Mutations at the interface between a nanobody and a DUF2969 protein

A lysine, the last of three in a row near the amino terminus, marks this site on a DUF2969 domain-containing protein from Secundilactobacillus. Beyond its loop lie strands and a helix bearing both nonpolar and acidic side chains. All structures and changes in binding described here come from computation, not measurement.

Target sequence: MSKKKQPVEVAIDEITLNGADALQVSIKDQVVGTIQTTEKGFEAQVGDDRPVKVKSQDEGVEYLIQAYNLHH

Starting nanobody (VHH): QVQLVESGGGLVQAGGSLRLSCAASGNFFLMLAGGWYRQTPGSQRELVATIDIVFGGYAGNTNYVDSVKGRFTISGDNAKNTVYLQMSSLKPEDTAVYYCNLEVILRGTYKQADYWGQGTQVTVSS

Modelled complex:
Amino acid sequence: MSKKKQPVEVAIDEITLNGADALQVSIKDQVVGTIQTTEKGFEAQVGDDRPVKVKSQDEGVEYLIQAYNLHH
Amino acid sequence: QVQLVESGGGLVQAGGSLRLSCAASGNFFLMLAGGWYRQTPGSQRELVATIDIVFGGYAGNTNYVDSVKGRFTISGDNAKNTVYLQMSSLKPEDTAVYYCNLEVILRGTYKQADYWGQGTQVTVSS
Repeated sequence: MSKKKQPVEVAIDEITLNGADALQVSIKDQVVGTIQTTEKGFEAQVGDDRPVKVKSQDEGVEYLIQAYNLHH
Repeated sequence: QVQLVESGGGLVQAGGSLRLSCAASGNFFLMLAGGWYRQTPGSQRELVATIDIVFGGYAGNTNYVDSVKGRFTISGDNAKNTVYLQMSSLKPEDTAVYYCNLEVILRGTYKQADYWGQGTQVTVSS
């Protein structure tokens, strides 16, 4: 073990979802959810929950991180 | 590109207090974790304190080297993109250059990266 702090594992990957591009967010190797581009912006979805409208990919990632923190 | 600027160092008498700040600016999305390290001439940089900012809950999940436990407190403020080290009951052996380290998520790519500040001198006189 080095004398350096351990990084937290967050992975944000481009995927194809329902034939369209999306971002998938995983924390500590668990998929938390996705962010999908829509005509009027973006939708963030935790697991199979109902999607939530967000104004940007950044806002979507933030929403998914907050959802993870709430349940862990 | 991300820059870290430490401040709050200086000369203080033994028993005194200082508050170090590490302000981050640049094209990053979130601060994940922070740390303070210190170094004296001729020695390796050593860990002083760490904090898990995003995943550590309200107070953060903190860790300290034994020699500073009960005297130093690390904290983070995501709204100000700043990590702090409150140093109390300072001793001459705390004299060192203090460096902050931040792990962030970059905008656009969402990759994790860590950055170091330039350092701030703390000198504790007896």

Residues are numbered sequentially along each chain, not by an antibody scheme. All mutations are in the binder, and each mutant is compared with the baseline, the best design up to that point.

Phe29Tyr adds a hydroxyl to a CDR1 ring that rests against target helix residues Asp58, Val61 and Glu62. After this mutation, the binder is predicted to hold the target far more loosely than the baseline does. No reliable pose emerges, so it is only a guess that the hydroxyl lacks room.

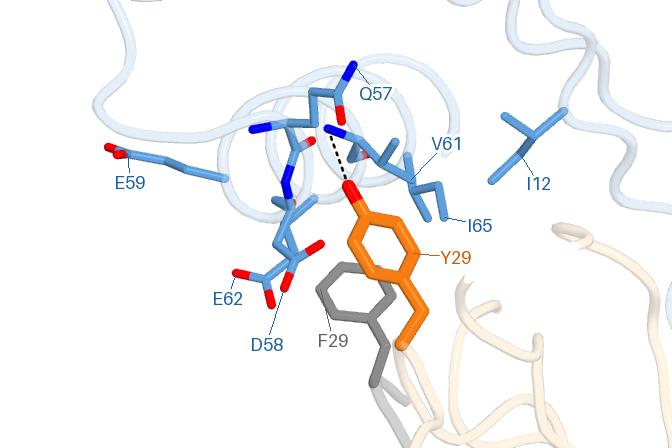
Phe29Tyr near target Asp58, Val61 and Glu62, with the old side chain in gray, the new one in orange and target residues in blue. Here and below, any dashes link polar atoms that lie close in one sampled model; the description keeps to bonds found in a majority of the models.

Tyr110Phe and Asp114Trp arrive together in CDR3. Tyr110 lies against target Ile12, Leu23, Asp58 and Val61 and hydrogen-bonds to Asp58, while Asp114 forms a salt bridge with target Lys4. There is reason to expect stronger binding, and both mutations enter the baseline. Phe110 loses the hydrogen bonds but keeps the packing and adds target Gln57, whereas Trp114 finds no stable partner. At target Lys5, binder Asp52 gains a salt bridge as Tyr37 and Thr50 lose contact. Phenylalanine may suit its largely nonpolar surroundings, but neither mutation can be credited alone.

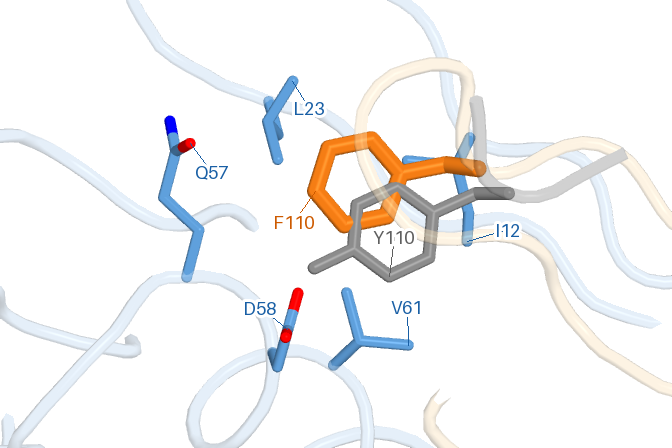
Tyr110Phe among target Ile12, Leu23, Gln57, Asp58 and Val61.

Leu32Met alters a CDR1 residue that only grazes target Val10. Assuming the binder acquires it, the modelled complex is much less stable. The mutant cannot be placed with confidence, and so light an original contact does not explain the loss.

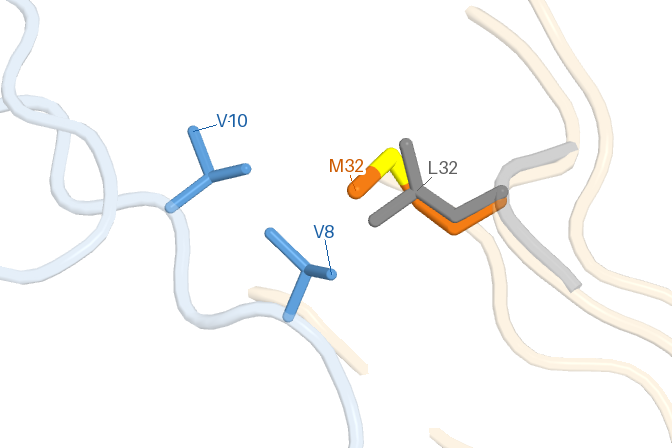
Leu32Met, overlaid on the baseline pose, beside target Val8 and Val10.

Leu30Lys in CDR1 is combined with Ile105Val in CDR3. Leu30 brushes target Glu62 and Ile65, and Ile105 brushes target Ile12 and Ile65. The pair is likely a major setback, and its pose is uncertain. A charge beside nonpolar Ile65 or a shortened side chain could each be responsible.

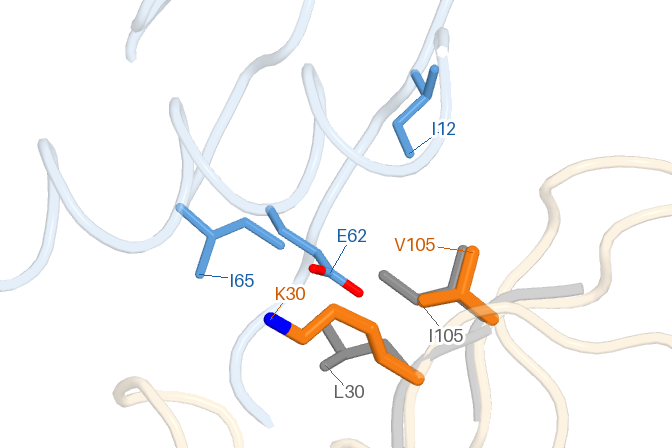
Leu30Lys and Ile105Val, overlaid on the baseline pose, with target Ile12, Glu62 and Ile65.

Phe55Leu replaces a CDR2 ring that touches target Val8, Val10, Ile27, Ile65, Tyr68 and Asn69. With leucine, the predicted hold is about as tight as before, and the baseline stands. Leu55 retains Val10, Ile27 and Tyr68, while binder Val54 and Ile105 settle against target Ile65 and Ile12, respectively. This greasy patch appears not to require an aromatic ring.

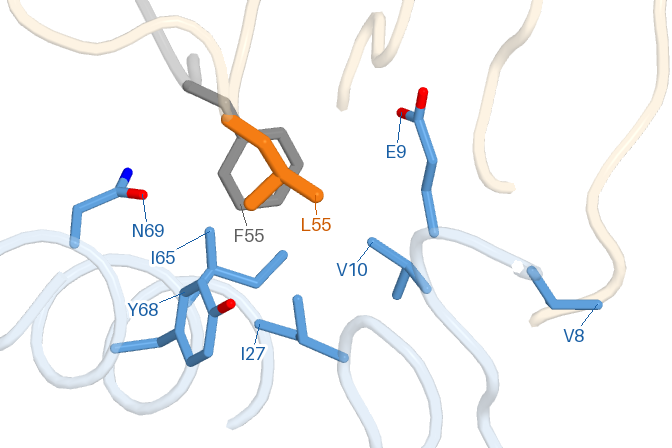
Phe55Leu among target Val8, Val10, Ile27, Ile65 and Tyr68.

Phe55Leu is next paired with Arg107Thr, which replaces a CDR3 arginine salt-bridged to target Asp58. Binding is expected to be neither stronger nor weaker, and the pair is not kept. Leu55 contacts target Val8, Val10, Ile27 and Tyr68, and Thr107 scarcely reaches Asp58. Since Phe55Leu alone is also neutral, the salt bridge seems to contribute little, perhaps because water competes for both charges.

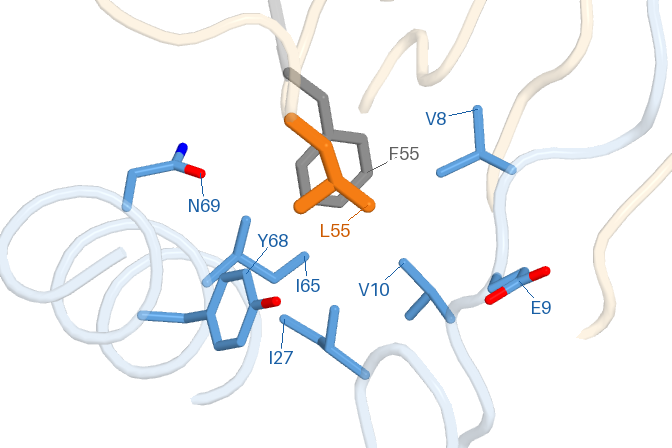
Phe55Leu in the double mutant, with target Val8, Val10, Ile27 and Tyr68.

Phe29Leu exchanges the ring lying on target Asp58, Val61 and Glu62 for a smaller aliphatic group. If the binder takes it on, the computed complex is more stable, and this mutant becomes the baseline. Leu29 keeps the same partners. Binder Leu32 now meets target Val8, and Ala33 and Tyr37 regain target Lys5, although Phe55 and Gln112 give up some packing. Together with the tyrosine result, this suggests that a compact nonpolar residue sits more easily against the helix.

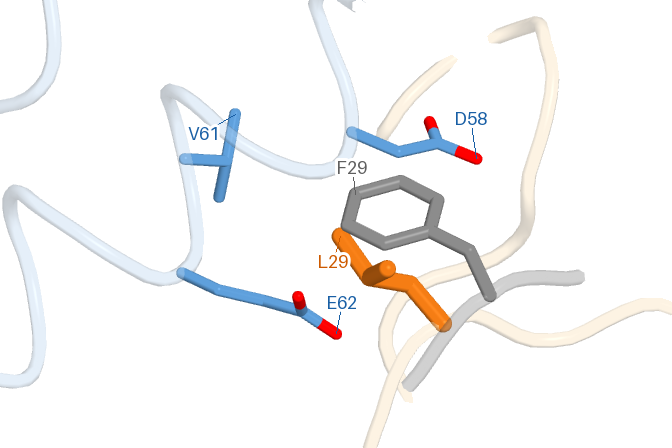
Phe29Leu against target Asp58, Val61 and Glu62.

Thr50Tyr enlarges a CDR2 residue that leans on target Lys5. It is likely a severe setback. Tyr50 contacts target Lys4 instead, binder Tyr37 loses its hydrogen bond to the Lys5 backbone, and Ala33 and Leu47 also part from the lysine run. The ring probably crowds this loop out of place.

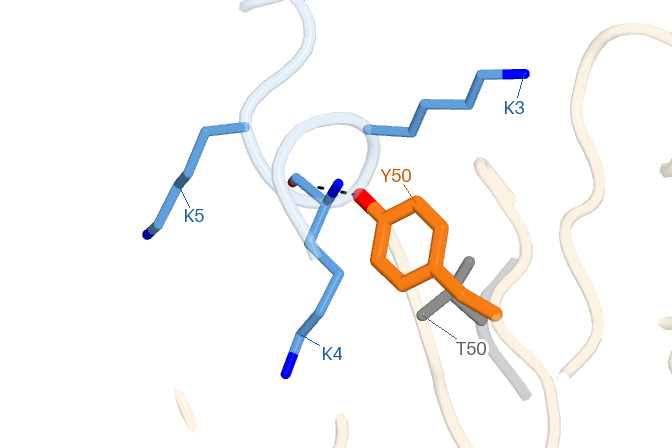
Thr50Tyr beside target Lys3, Lys4 and Lys5.

Gly57Asn changes a CDR2 glycine with no lasting target contact. After the mutation, the binder is predicted to grip more tightly, and the asparagine joins the baseline. Asn57 has no steady partner either, and binder Ala33 loses target Lys5, so contacts do not account for the gain. Replacing a flexible glycine may steady CDR2.

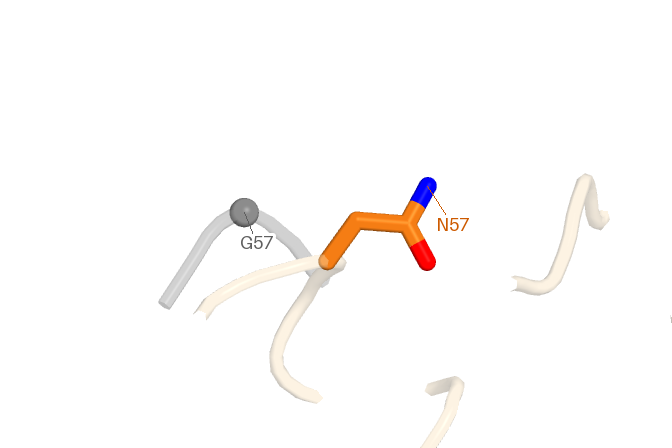
Gly57Asn, with no target residue close enough to be drawn.

Leu30Ile moves the branch point of a side chain that lightly touches target Glu62 and Ile65. There is reason to expect much weaker binding. Ile30 actually packs more closely on Ile65, so the contacts leave the loss unexplained. Branching next to the backbone might disturb CDR1.

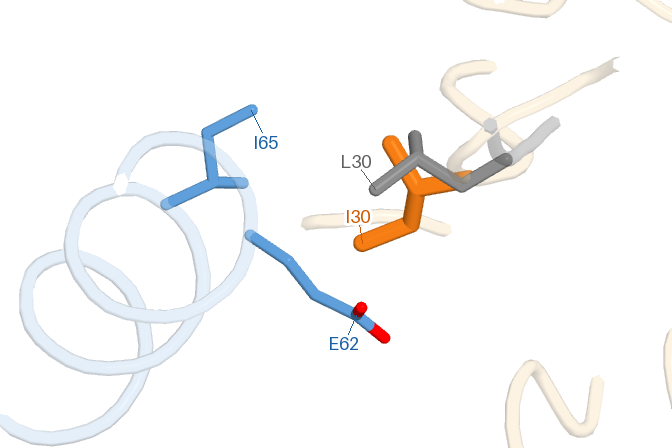
Leu30Ile near target Glu62 and Ile65.

Thr50Tyr is tried on the baseline that now carries Asn57, where Thr50 still rests on target Lys5. With the tyrosine, the modelled complex is far less stable. Tyr50 stays on Lys5 this time, but binder Tyr37 loses target Lys4 and the Lys5 backbone, and Leu47 loses target Lys3. Bulk again seems to push the loop off the framework.

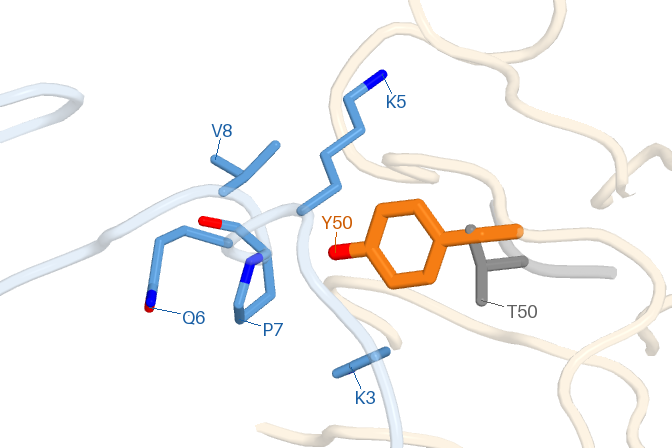
Thr50Tyr beside target Lys3, Lys5, Gln6, Pro7 and Val8.

Asp52Glu lengthens a CDR2 side chain that forms a salt bridge with target Lys5 and touches Val8. This is likely a large step backward. Glu52 lies against target Pro7 and Val8 without the salt bridge, and binder Tyr37 and Leu47 release the lysine run. Negative charge alone appears insufficient, as the extra methylene probably carries the carboxylate out of position.

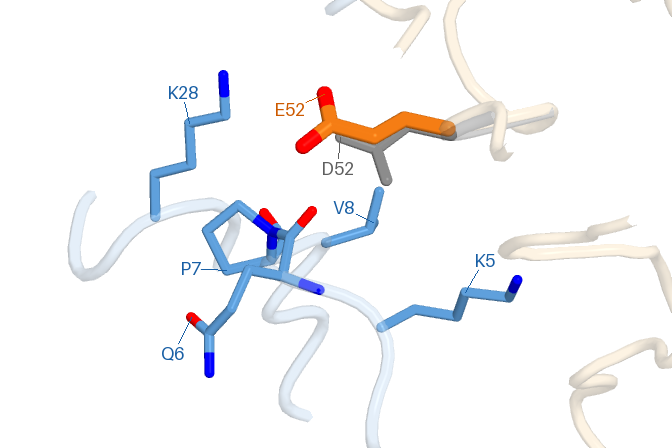
Asp52Glu near target Lys5, Gln6, Pro7, Val8 and Lys28.

Thr109Ser accompanies Phe110Tyr in CDR3. Thr109 has no consistent target contact, and Phe110 nestles among target Ile12, Leu23, Gln57, Asp58 and Val61. After both mutations, the predicted hold is much looser. Ser109 gains no partner, and Tyr110 keeps the packing and restores the hydrogen bonds to Asp58, while binder Asp52 and Phe55 lose target Val8 and Lys28, respectively. Those bonds may not repay the cost of stripping water from the hydroxyl, although the serine could also be responsible.

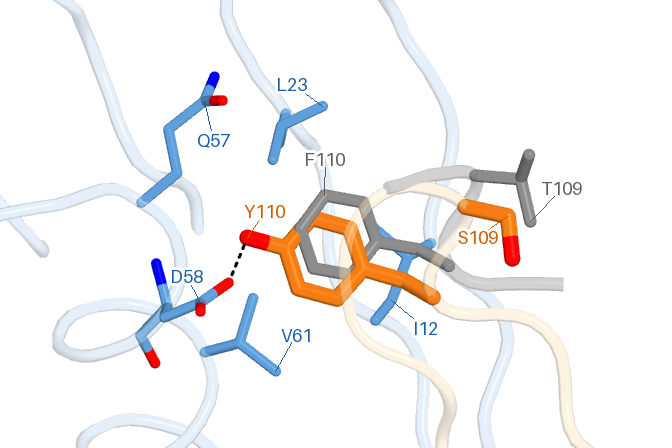
Phe110Tyr and Thr109Ser, with target Ile12, Leu23, Gln57, Asp58 and Val61.

Leu30Ile and Thr50Tyr are combined, replacing the leucine that skims target Glu62 and Ile65 and the threonine on target Lys5. Binding is expected to be far weaker. Ile30 meets Ile65 and Tyr50 meets Lys5, but binder Tyr37 detaches from the loop and Leu32 from target Val10. Neither mutation appears to rescue the other.

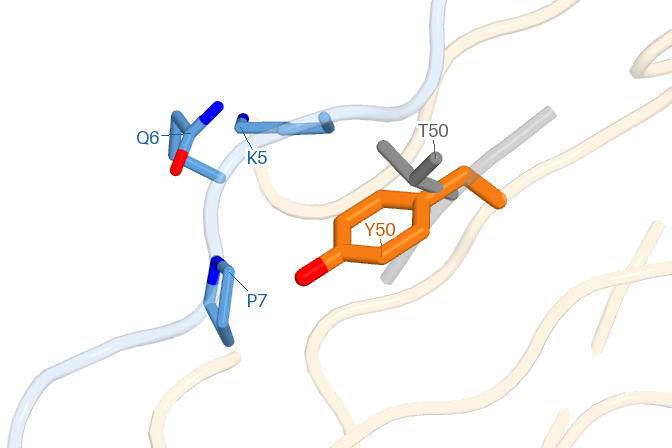
Thr50Tyr in the double mutant, beside target Lys5, Gln6 and Pro7.

Val54Ala trims a CDR2 residue whose side chain covers target Ile65 and whose backbone hydrogen-bonds to target Asn69. Assuming this mutation, the computed complex is much less stable. The hydrogen bond survives, but the packing is lost and the binder shifts, pulling its Leu32 off target Val8 and Val10. Although binder Phe55 moves onto Ile65, the valine's nonpolar bulk seems necessary to seat the binder on the helix.

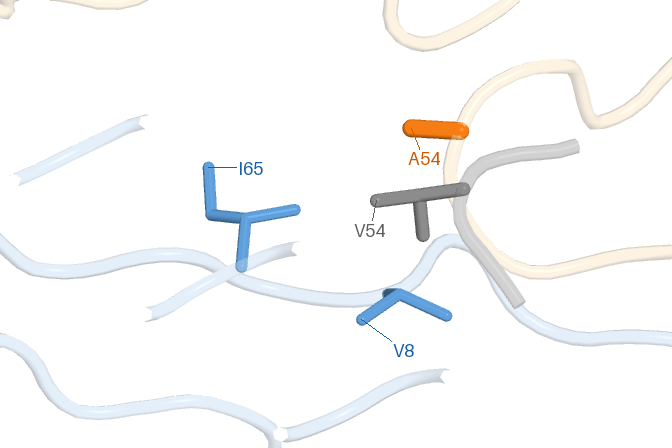
Val54Ala with target Val8 and Ile65.

Asp52Lys is paired with Phe55Leu. Asp52 engages target Lys5 and Val8, and Phe55 contacts target Val8, Ile27, Lys28 and Tyr68. The combination is likely a serious setback. The pose moves, both new residues meet target Glu9, and binder Tyr37 leaves the loop, though Leu55 keeps Ile27 and Tyr68. Because Phe55Leu is neutral on an earlier baseline, the likelier cause is replacing the partner of Lys5 with a like charge.

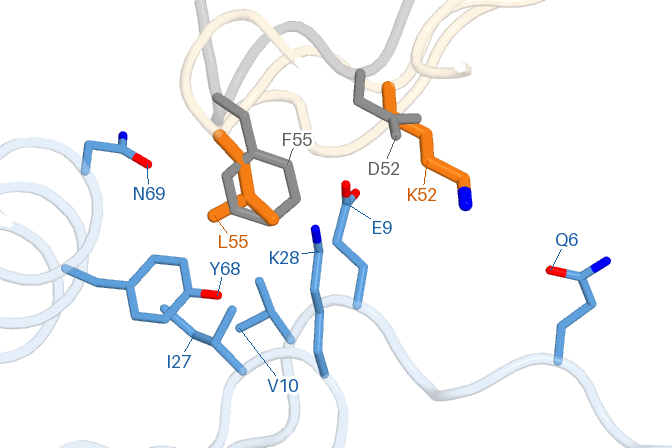
Phe55Leu and Asp52Lys, with target Gln6, Glu9, Val10, Ile27 and Tyr68.

Asp52Trp substitutes a large neutral ring for the aspartate that contacts target Lys5 and Val8. After this mutation, the binder is predicted to hold on far more loosely. It shifts, Trp52 lands on target Glu9, and Tyr37 again lets go of the loop. Every replacement tried at position 52 forfeits the Lys5 salt bridge, suggesting that both short reach and negative charge matter.

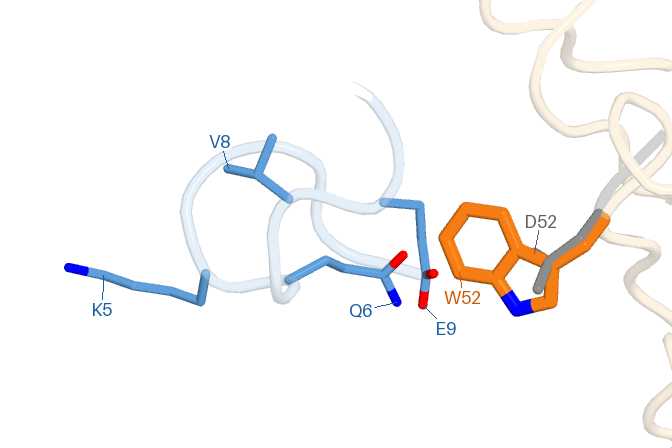
Asp52Trp near target Lys5, Gln6, Val8 and Glu9.

The best design overall carries Phe29Leu, Gly57Asn, Tyr110Phe and Asp114Trp. It is predicted to bind far better than the starting nanobody, with a confidently modelled interface in which Trp114 now rests on target Lys5.

Final sequence: QVQLVESGGGLVQAGGSLRLSCAASGNFLLMLAGGWYRQTPGSQRELVATIDIVFGNYAGNTNYVDSVKGRFTISGDNAKNTVYLQMSSLKPEDTAVYYCNLEVILRGTFKQAWYWGQGTQVTVSS

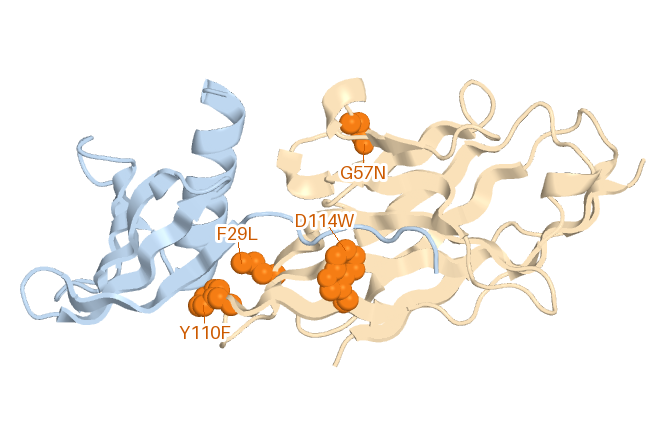
The final complex, with the target in pale blue, the binder in pale orange and side chains that differ from the start as orange spheres.

The predictions favor a binder that cradles the target's lysine-rich loop and covers its nonpolar strand and helix surfaces. Around target Lys5, they favor aspartate at binder position 52 for the salt bridge and a small threonine at 50, leaving room for the loop to lie against binder Tyr37 and Leu47. Against the target helix, they favor leucine at 29 and valine at 54. Position 55 accepts phenylalanine or leucine beside target Ile27 and Tyr68. Phenylalanine appears preferable at 110, among target Ile12, Leu23 and Val61, although it is never tested alone. Asparagine is favored over glycine at binder position 57 without steady contact, and the salt bridge from binder Arg107 seems dispensable.

The predictions disfavor tyrosine at binder positions 29 and 50, a longer or oppositely charged residue at 52, and alanine at 54. They also argue for retaining binder Leu30 and Leu32, where even conservative substitutions carry a large predicted cost.